# A minibinder against a pyridoxamine 5'-phosphate oxidase N-terminal domain-containing protein

Target sequence: MDVGSAVCEQAQRERIFQGAEDCMKELKAVILDYLSQTKLLQIGTTKNNKPWVATVWFAHDKDFNFYFISHRERRHSDELSENPNVAGTIVAPHTLGSGEKVVGLQFEGVAEEIEDEKELENALDVYYSRYPNADRIPHEQFHNGVACYVIHPKTLVLFDQVDYFDNPRHELKL

Starting binder: MSERIRQLYEEAKGESPLVRGVVERILRNPDLSDDQKFERLRQAQENFRAAGVEADVFKLAERLQ

Modelled complex:
Amino acid sequence: MDVGSAVCEQAQRERIFQGAEDCMKELKAVILDYLSQTKLLQIGTTKNNKPWVATVWFAHDKDFNFYFISHRERRHSDELSENPNVAGTIVAPHTLGSGEKVVGLQFEGVAEEIEDEKELENALDVYYSRYPNADRIPHEQFHNGVACYVIHPKTLVLFDQVDYFDNPRHELKL
Amino acid sequence: MSERIRQLYEEAKGESPLVRGVVERILRNPDLSDDQKFERLRQAQENFRAAGVEADVFKLAERLQ
């Protein structure tokens, strides 16, 4: 083995590794910025091999947890309590229609009801920080028919033809 | 290696296509007032910090204008 060649390969591998880590951090930053600009999320649930989709107002944290509030009796609430595997989309507004450059996010992961009181308080603070003009649901209703849910994405895909037309698909695995 | 060379290297890292895209989209958005662009850049900087990205969003915005 040529010693000079081994040193060069090591330096290139280190730069490639550093570049991949920097690229992952940058993709996280871009997705966080996208999430900051969006408010509606479509969550897909399943029961007996039948899919369902619901639209919810959502908030996110820096770790890509997504929070939403729903009644426990909603179909998506019931389905995710039986099968926590979910998928969904978060699509930016588009006005011109087919042919317009597309920006959107899709995800898959797991969802659950937040039952711990400290976790609930933290989630609701995150949620209402996004919606300061919303009437806050009284806390006692979360011990009755209303619940706060969290989605923990495992895979996020940003598709962005506006900023990244030549290479629009960017996958982040968490 | 001199400190200046190190600084130039770090500046080059901060101009990745991903980072530049966020800033350019804000600057070129015709629906945002100057105050709204400032607030969007501030939010982008917070998101960059949260993700561990060291780029200075406002410095980049000045260079792109």

Every structure and outcome here reflects a computer model's view of the interface, and none is a laboratory measurement.

## Binder helix 3 and the loops

Binding is assessed for p.Tyr9Trp + p.Ser16Asn + p.Asn47Val + p.Gly52Val; this mutant is predicted to bind far less strongly than the starting design, the initial template. In the template, binder Ser16 hydrogen-bonds to target Glu26, while binder Asn47 rests on target Leu32 and hydrogen-bonds to Ser36. Binder Tyr9 and Gly52 only graze the target. The mutant cannot be reliably placed, and this result alone implicates no single mutation.

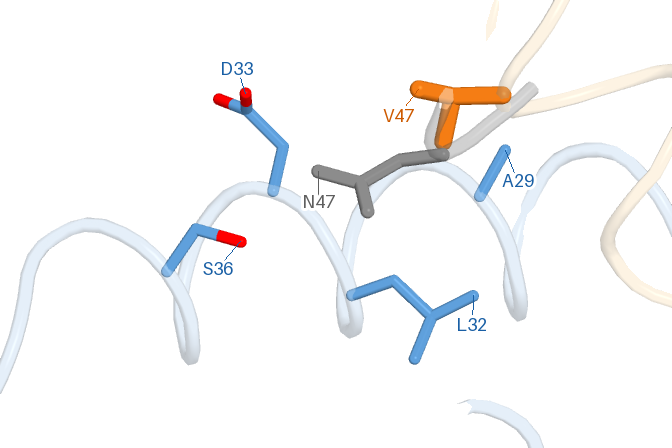
The p.Asn47Val mutation, overlaid on the earlier pose near target Leu32, Asp33 and Ser36, with the old side chain gray, the new one orange and target residues blue. Each close-up shows one of several predicted models, with close polar atoms joined by dashes; only those that persist from model to model count as bonds in the text.

With the template as the baseline, p.Ala55Leu raises predicted affinity and is carried forward. Neither side chain at this loop position holds a steady target contact, although binder Leu18 newly reaches target His170. The benefit is presumably indirect.

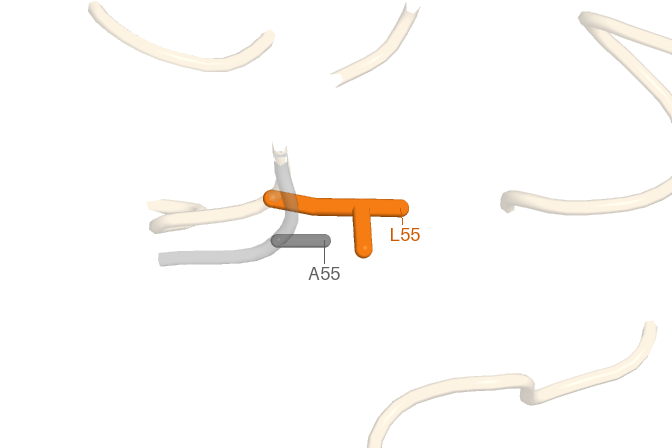
The p.Ala55Leu site, with no target residue close enough to draw.

The p.Asn47Val substitution alone sharply reduces predicted affinity, leaving no reliable pose. Valine cannot supply the hydrogen bond to target Ser36, and its β-branched side chain is less suited to a helix. Either factor may contribute, and this mutation could suffice to explain the first mutant's result.

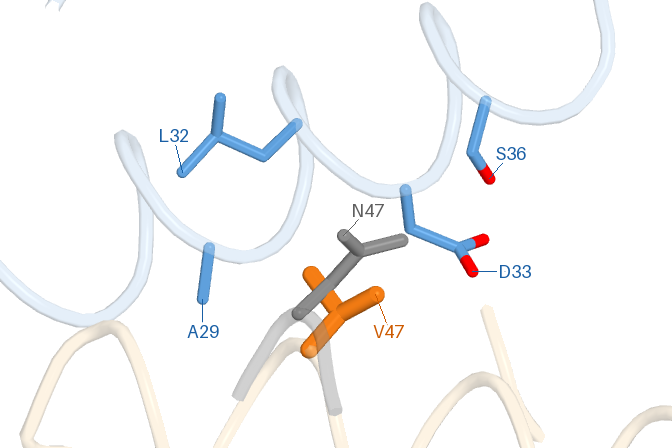
The p.Asn47Val mutation beside target Ala29, Leu32, Asp33 and Ser36.

Judged against the template, p.Ala51Ile confers greatly diminished binding in the model. Binder Ala51, in helix 3, sits against target Lys28 and Ala29; isoleucine additionally reaches Lys25, Leu32 and Phe64. Elsewhere, binder Val22 loses target Asp33 and binder Gln43 loses its hydrogen bond to target Gln37. The extra bulk probably disturbs a close fit between helices.

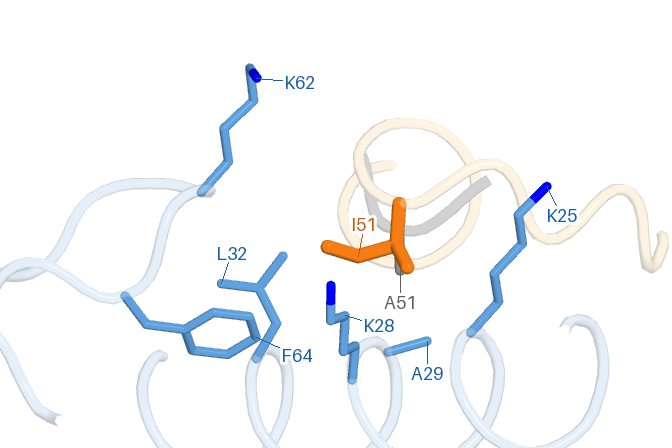
The p.Ala51Ile mutation among target Lys25, Lys28, Ala29, Leu32 and Phe64.

## Binder helix 2 and the surrounding scaffold

When p.Gly21Pro is assessed, the mutant is predicted to bind far more strongly than the template, which it replaces. Glycine, early in helix 2, only brushes target Asp163 and Tyr164, whereas proline packs against both. In the preceding binder loop, Pro17 and the Leu18 backbone engage target Glu26, while Ser16 loses its hydrogen bond there. Proline plausibly fills a small gap and stiffens the helix's first turn, where it is generally well tolerated.

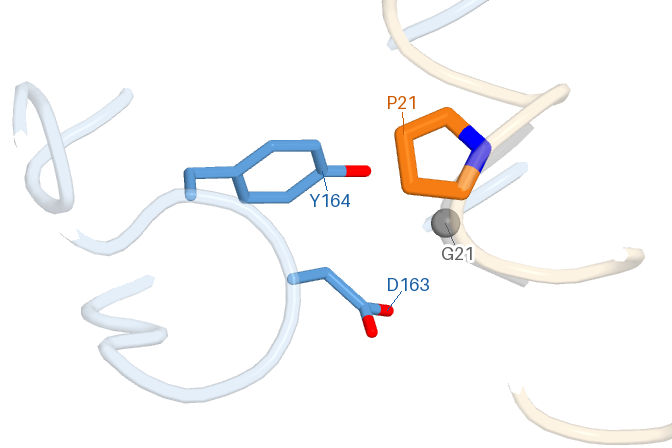
The p.Gly21Pro mutation beside target Asp163 and Tyr164.

Relative to the new template, p.Phe38Ile keeps predicted affinity near baseline and is not retained. This helix 3 position has no persistent target contact with either hydrophobic residue.

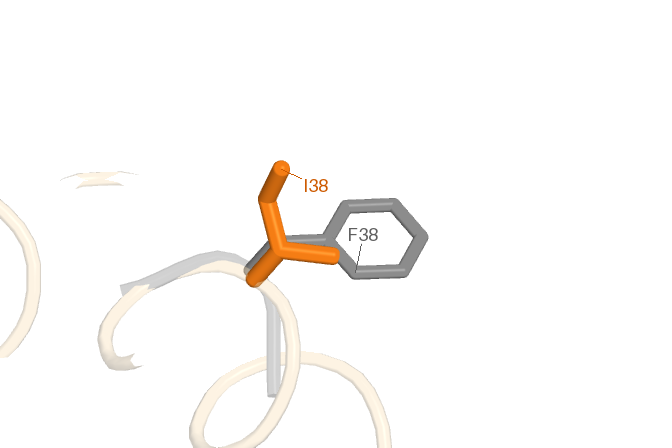
The p.Phe38Ile site, with no target residue in drawing range.

The combination p.Ser16Asp + p.Val22Ile + p.Gln43Gly + p.Ala44Ser reduces predicted affinity. Binder Asp16 puts a negative charge next to target Glu26, and binder Gly43 forfeits the hydrogen bond to target Gln37. Binder Ile22 adds packing on target Asp33, to which binder Ser44 also hydrogen-bonds. Charge repulsion and a helix-weakening glycine may outweigh these additions, but the effects are not separated.

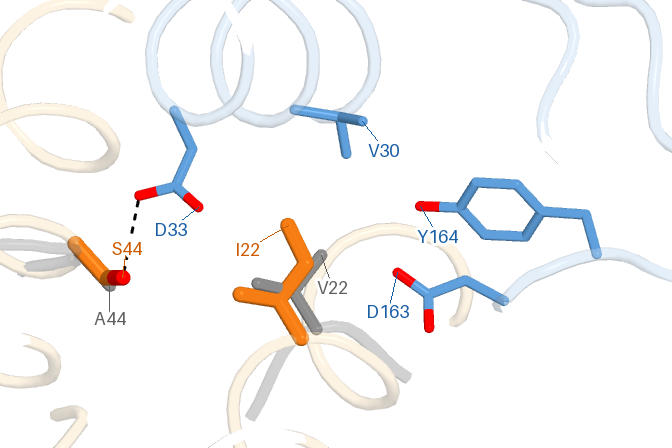
The p.Val22Ile and p.Ala44Ser mutations near target Val30 and Asp33.

Judged against the template, p.Leu32Met confers essentially no change in modelled binding and is set aside. Neither leucine nor methionine in this binder loop engages the target consistently.

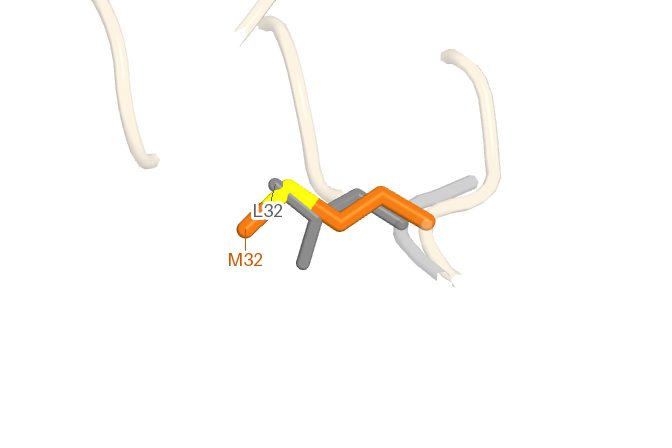
The p.Leu32Met site, with no target residue near enough to show.

Binding is next assessed for p.Asn29Asp; the mutant is expected to bind about as strongly as the template, which stands. This loop residue lacks stable target contacts before and after, which probably explains why the added charge matters little.

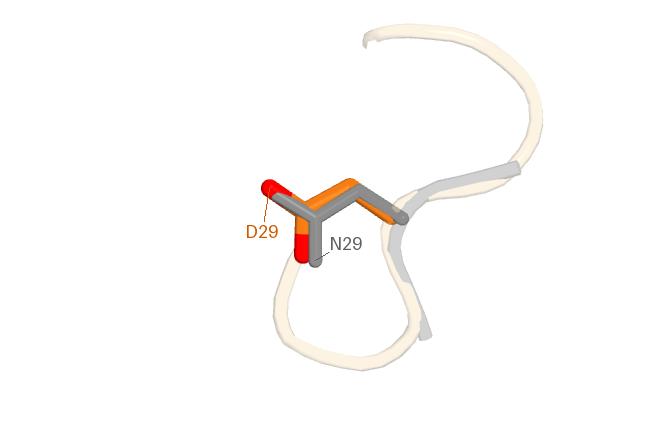
The p.Asn29Asp site, with no target residue close enough to draw.

With the template as the baseline, p.Pro21Arg greatly lowers predicted affinity. Arginine still packs on target Asp163 and Tyr164, and adds a salt bridge to Asp2 and a hydrogen bond to the Asp163 backbone. However, binder Pro17 and Leu18 lose their hold on target Glu26. Since glycine also fares much worse here, proline's compact, rigid ring seems to matter more than additional polar contacts.

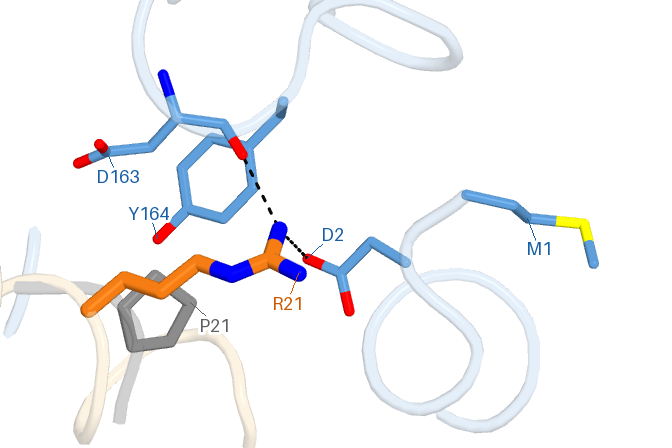
The p.Pro21Arg mutation near target Asp2, Asp163 and Tyr164.

## Binder helix 1 and the loop that follows it

The p.Pro17Ile + p.Leu18Arg + p.Arg25Leu + p.Asn47Ser substitutions severely reduce predicted affinity, and no dependable pose emerges. In the template, binder Pro17 meets target Gly4 and Glu26, and binder Leu18 nestles among target residues including Cys8, Leu27 and Tyr164. Binder Arg25 forms a salt bridge with target Asp163, and binder Asn47 hydrogen-bonds to target Asp33 and Ser36. Putting a charge in leucine's largely nonpolar site is one plausible cause among several.

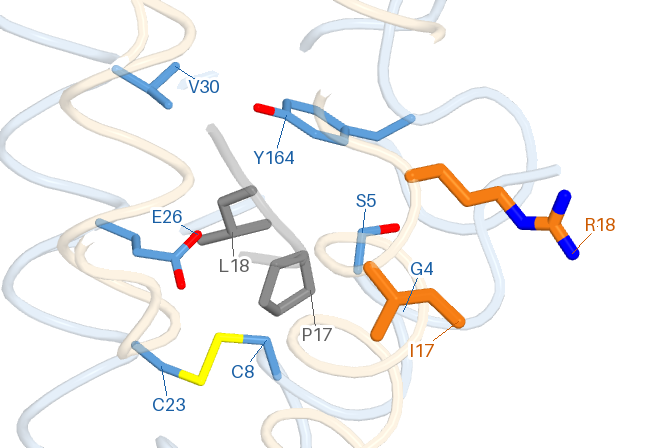
The p.Leu18Arg and p.Pro17Ile mutations, overlaid on the earlier pose near target Gly4, Cys8, Glu26 and Tyr164.

Judged against the template, p.Ser16Val + p.Pro17Leu + p.Arg40Glu + p.Ala50Val confers much weaker predicted binding. Binder Val16 and the Leu17 backbone contact target Glu26, and binder Val50 packs on target Leu32 and Lys62. Binder Glu40, however, loses arginine's salt bridge to target Asp33 and its contacts with Gln37. Charge reversal facing an acidic residue is a likely liability, though it is not tested alone.

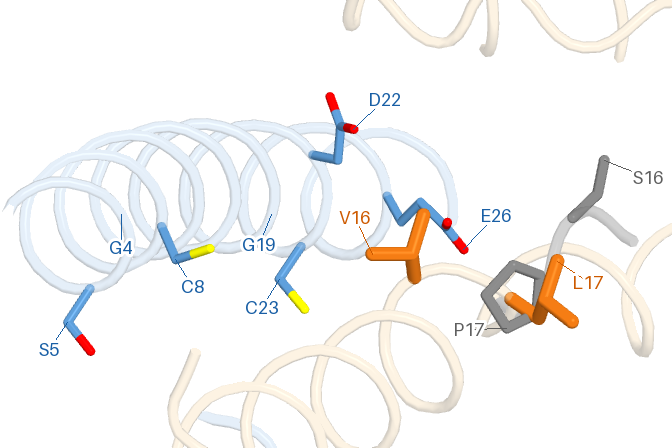
The p.Pro17Leu and p.Ser16Val mutations near target Gly4, Cys23 and Glu26.

When p.Tyr9Ile + p.Pro17Ala + p.Val22Ile + p.Arg25Ala is assessed, the mutant is predicted to bind less strongly than the template. Binder Ile9 gives up tyrosine's contacts with target Val7, Ala11 and Gly19, and binder Ala17 trades proline's packing for a backbone hydrogen bond to target Glu26. Binder Ile22 again reaches target Asp33. Binder Ala25 cannot maintain the salt bridge to target Asp163, which may account for part of the decline.

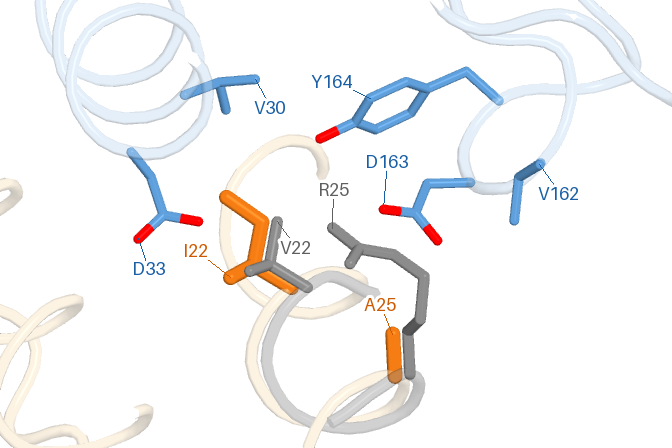
The p.Val22Ile and p.Arg25Ala mutations near target Val30, Asp33 and Asp163.

Taking the template as the baseline, p.Met1Phe leaves predicted affinity roughly unchanged and is not kept. The binder's first residue forms no lasting target contact in either form.

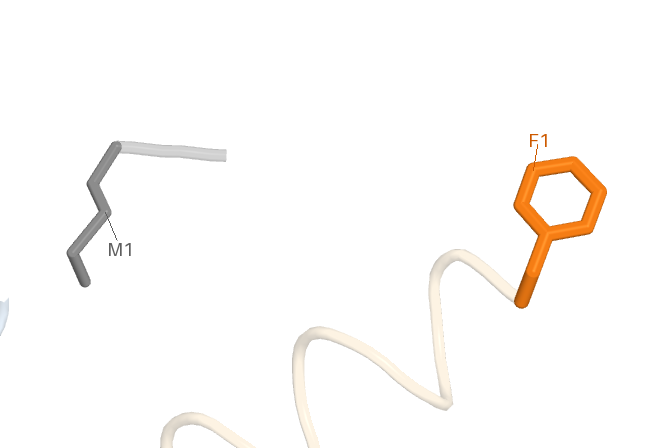
The p.Met1Phe site, with the old binder overlaid on the new pose and no target residue close enough to draw.

The p.Tyr9Met + p.Glu11Lys + p.Leu32Met + p.Phe38Ile substitutions enhance predicted affinity, and this mutant becomes the template. None of the new side chains contacts the target steadily, so binder Tyr9's interactions appear dispensable. Binder Ser16 regains its hydrogen bond to target Glu26, while binder Pro17's packing and Leu18's backbone bond there disappear. The mutations at binder positions 32 and 38 are individually neutral, hinting at helix 1 or a combined effect, but the contacts do not explain the gain.

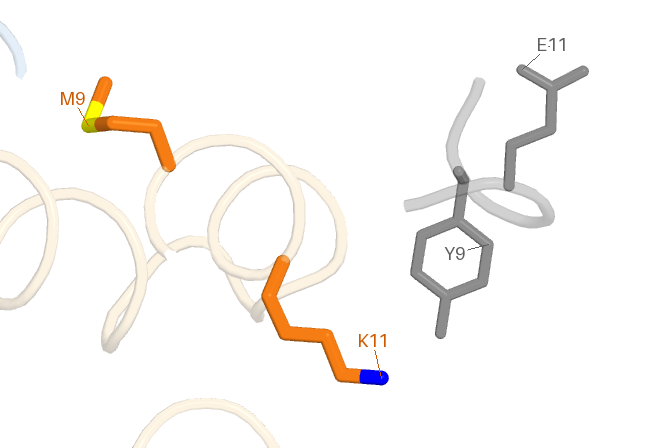
The p.Tyr9Met and p.Glu11Lys sites, with the old binder overlaid on the new pose and no target residue in drawing range.

Judged against this template, p.Pro17Leu confers diminished binding in the prediction. Binder Pro17 now only skims target Tyr164, whereas leucine packs on Gly4, Val7 and Cys8 and forms backbone hydrogen bonds with Ser5 and Glu26. Binder Ser16 loses its bond to target Glu26. Proline may be more useful for shaping the loop than leucine is for extending the interface.

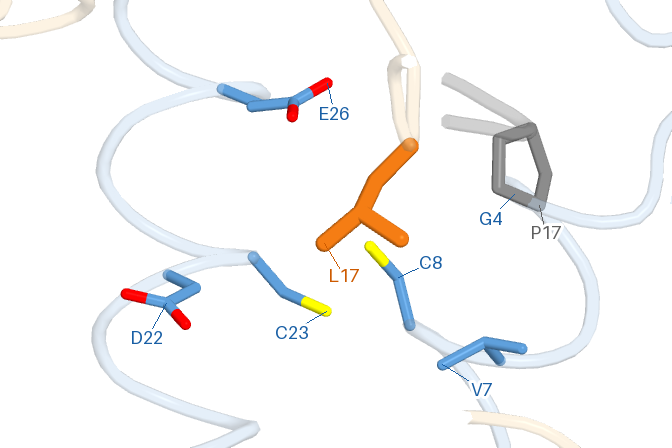
The p.Pro17Leu mutation near target Gly4, Val7, Cys8 and Glu26.

## Binder Leu18 and the face of helix 3

Binding is assessed for p.Leu18Met + p.Ala44Ser + p.Ala50Asp + p.Ala51Phe; the mutant is predicted to bind far less strongly than the template. Binder Met18 keeps target Glu26 and Tyr164 but exchanges Leu27 for Val30. Binder Ser44 hydrogen-bonds to target Asp33, and binder Asp50 lies against target Leu32 and Lys62. Binder Phe51 reaches the same target residues as the earlier isoleucine, so crowding is again a suspect, although it is not isolated here.

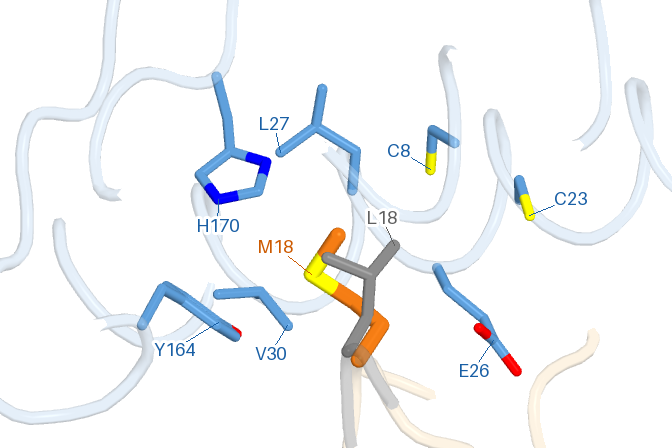
The p.Leu18Met mutation among target Glu26, Leu27, Val30 and Tyr164.

With the template as the baseline, p.Asn47Phe lowers predicted affinity. Phenylalanine covers target Leu32, Asp33 and Ser36 but loses asparagine's hydrogen bonds to the latter two. Together with the valine result, this suggests that nonpolar packing cannot replace those bonds.

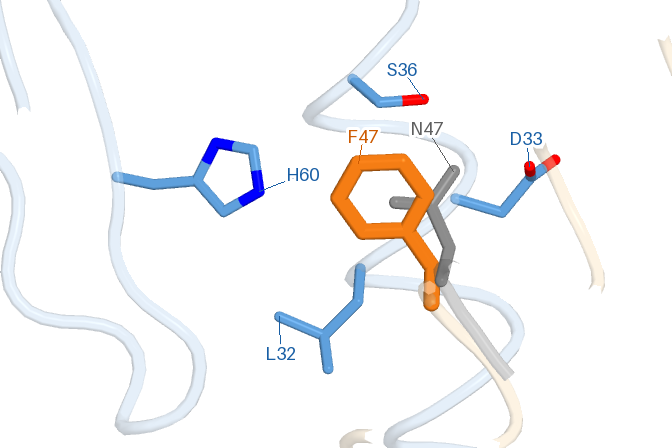
The p.Asn47Phe mutation beside target Leu32, Asp33 and Ser36.

The p.Leu18Asn + p.Arg40Leu + p.Phe48Leu + p.Ala50Gly substitutions strongly reduce predicted affinity, and the model finds no convincing placement. They remove the leucine that packs on target Leu27 and Tyr164, the arginine that pairs with target Asp33, and the aromatic ring over target Ala29 and Val30. Glycine may also loosen helix 3. Their individual contributions are unresolved.

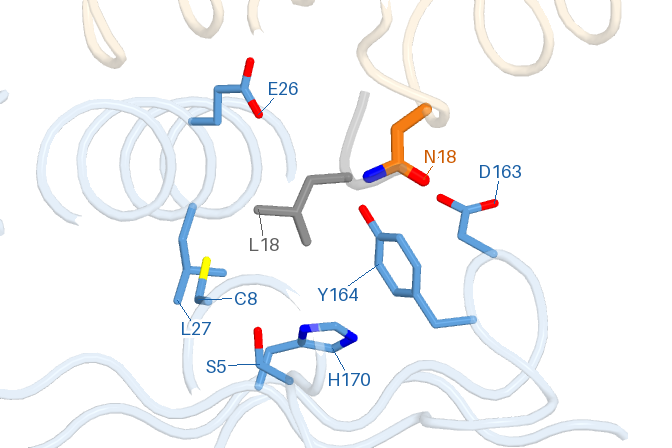
The p.Leu18Asn mutation, overlaid on the earlier pose near target Glu26, Leu27 and Tyr164.

## The complete interface

The best design overall carries p.Tyr9Met + p.Glu11Lys + p.Gly21Pro + p.Leu32Met + p.Phe38Ile + p.Ala55Leu. It is predicted to bind far more strongly than the starting design, with a confidently modelled interface.

Final binder: MSERIRQLMEKAKGESPLVRPVVERILRNPDMSDDQKIERLRQAQENFRAAGVELDVFKLAERLQ

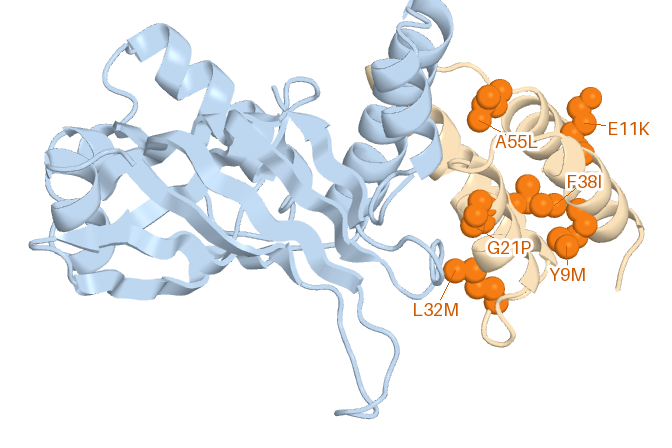
The final complex, with the target pale blue, the binder pale orange and side chains that differ from the start shown as orange spheres.

The predictions favor a binder that fits closely along the target helix from Lys25 to Gln37 while covering the loop at Asp163 and Tyr164. Single mutations give the clearest preferences on the binder: a rigid proline at 21 against that loop, proline at 17, a hydrogen-bonding asparagine at 47 facing target Asp33 and Ser36, and a small alanine at 51 against target Lys28 and Ala29.

Contacts and combined mutants support, less directly, hydrophobic binder residues Leu18, Val19, Val22, Phe48 and Val53 along the target helix. They also favor binder Ser16 as a hydrogen-bond partner for target Glu26, and binder Arg25 and Arg40 opposite target Asp163 and Asp33, respectively. Changes outside the contact surface, such as Leu55, can help as well.

The predictions disfavor bulk at binder position 51, nonpolar residues at 47 and replacement of either proline, and probably also polar residues at 18 and acidic residues at 16 or 40. Additional contacts alone are a poor guide, since several mutants gain them and still lose predicted affinity.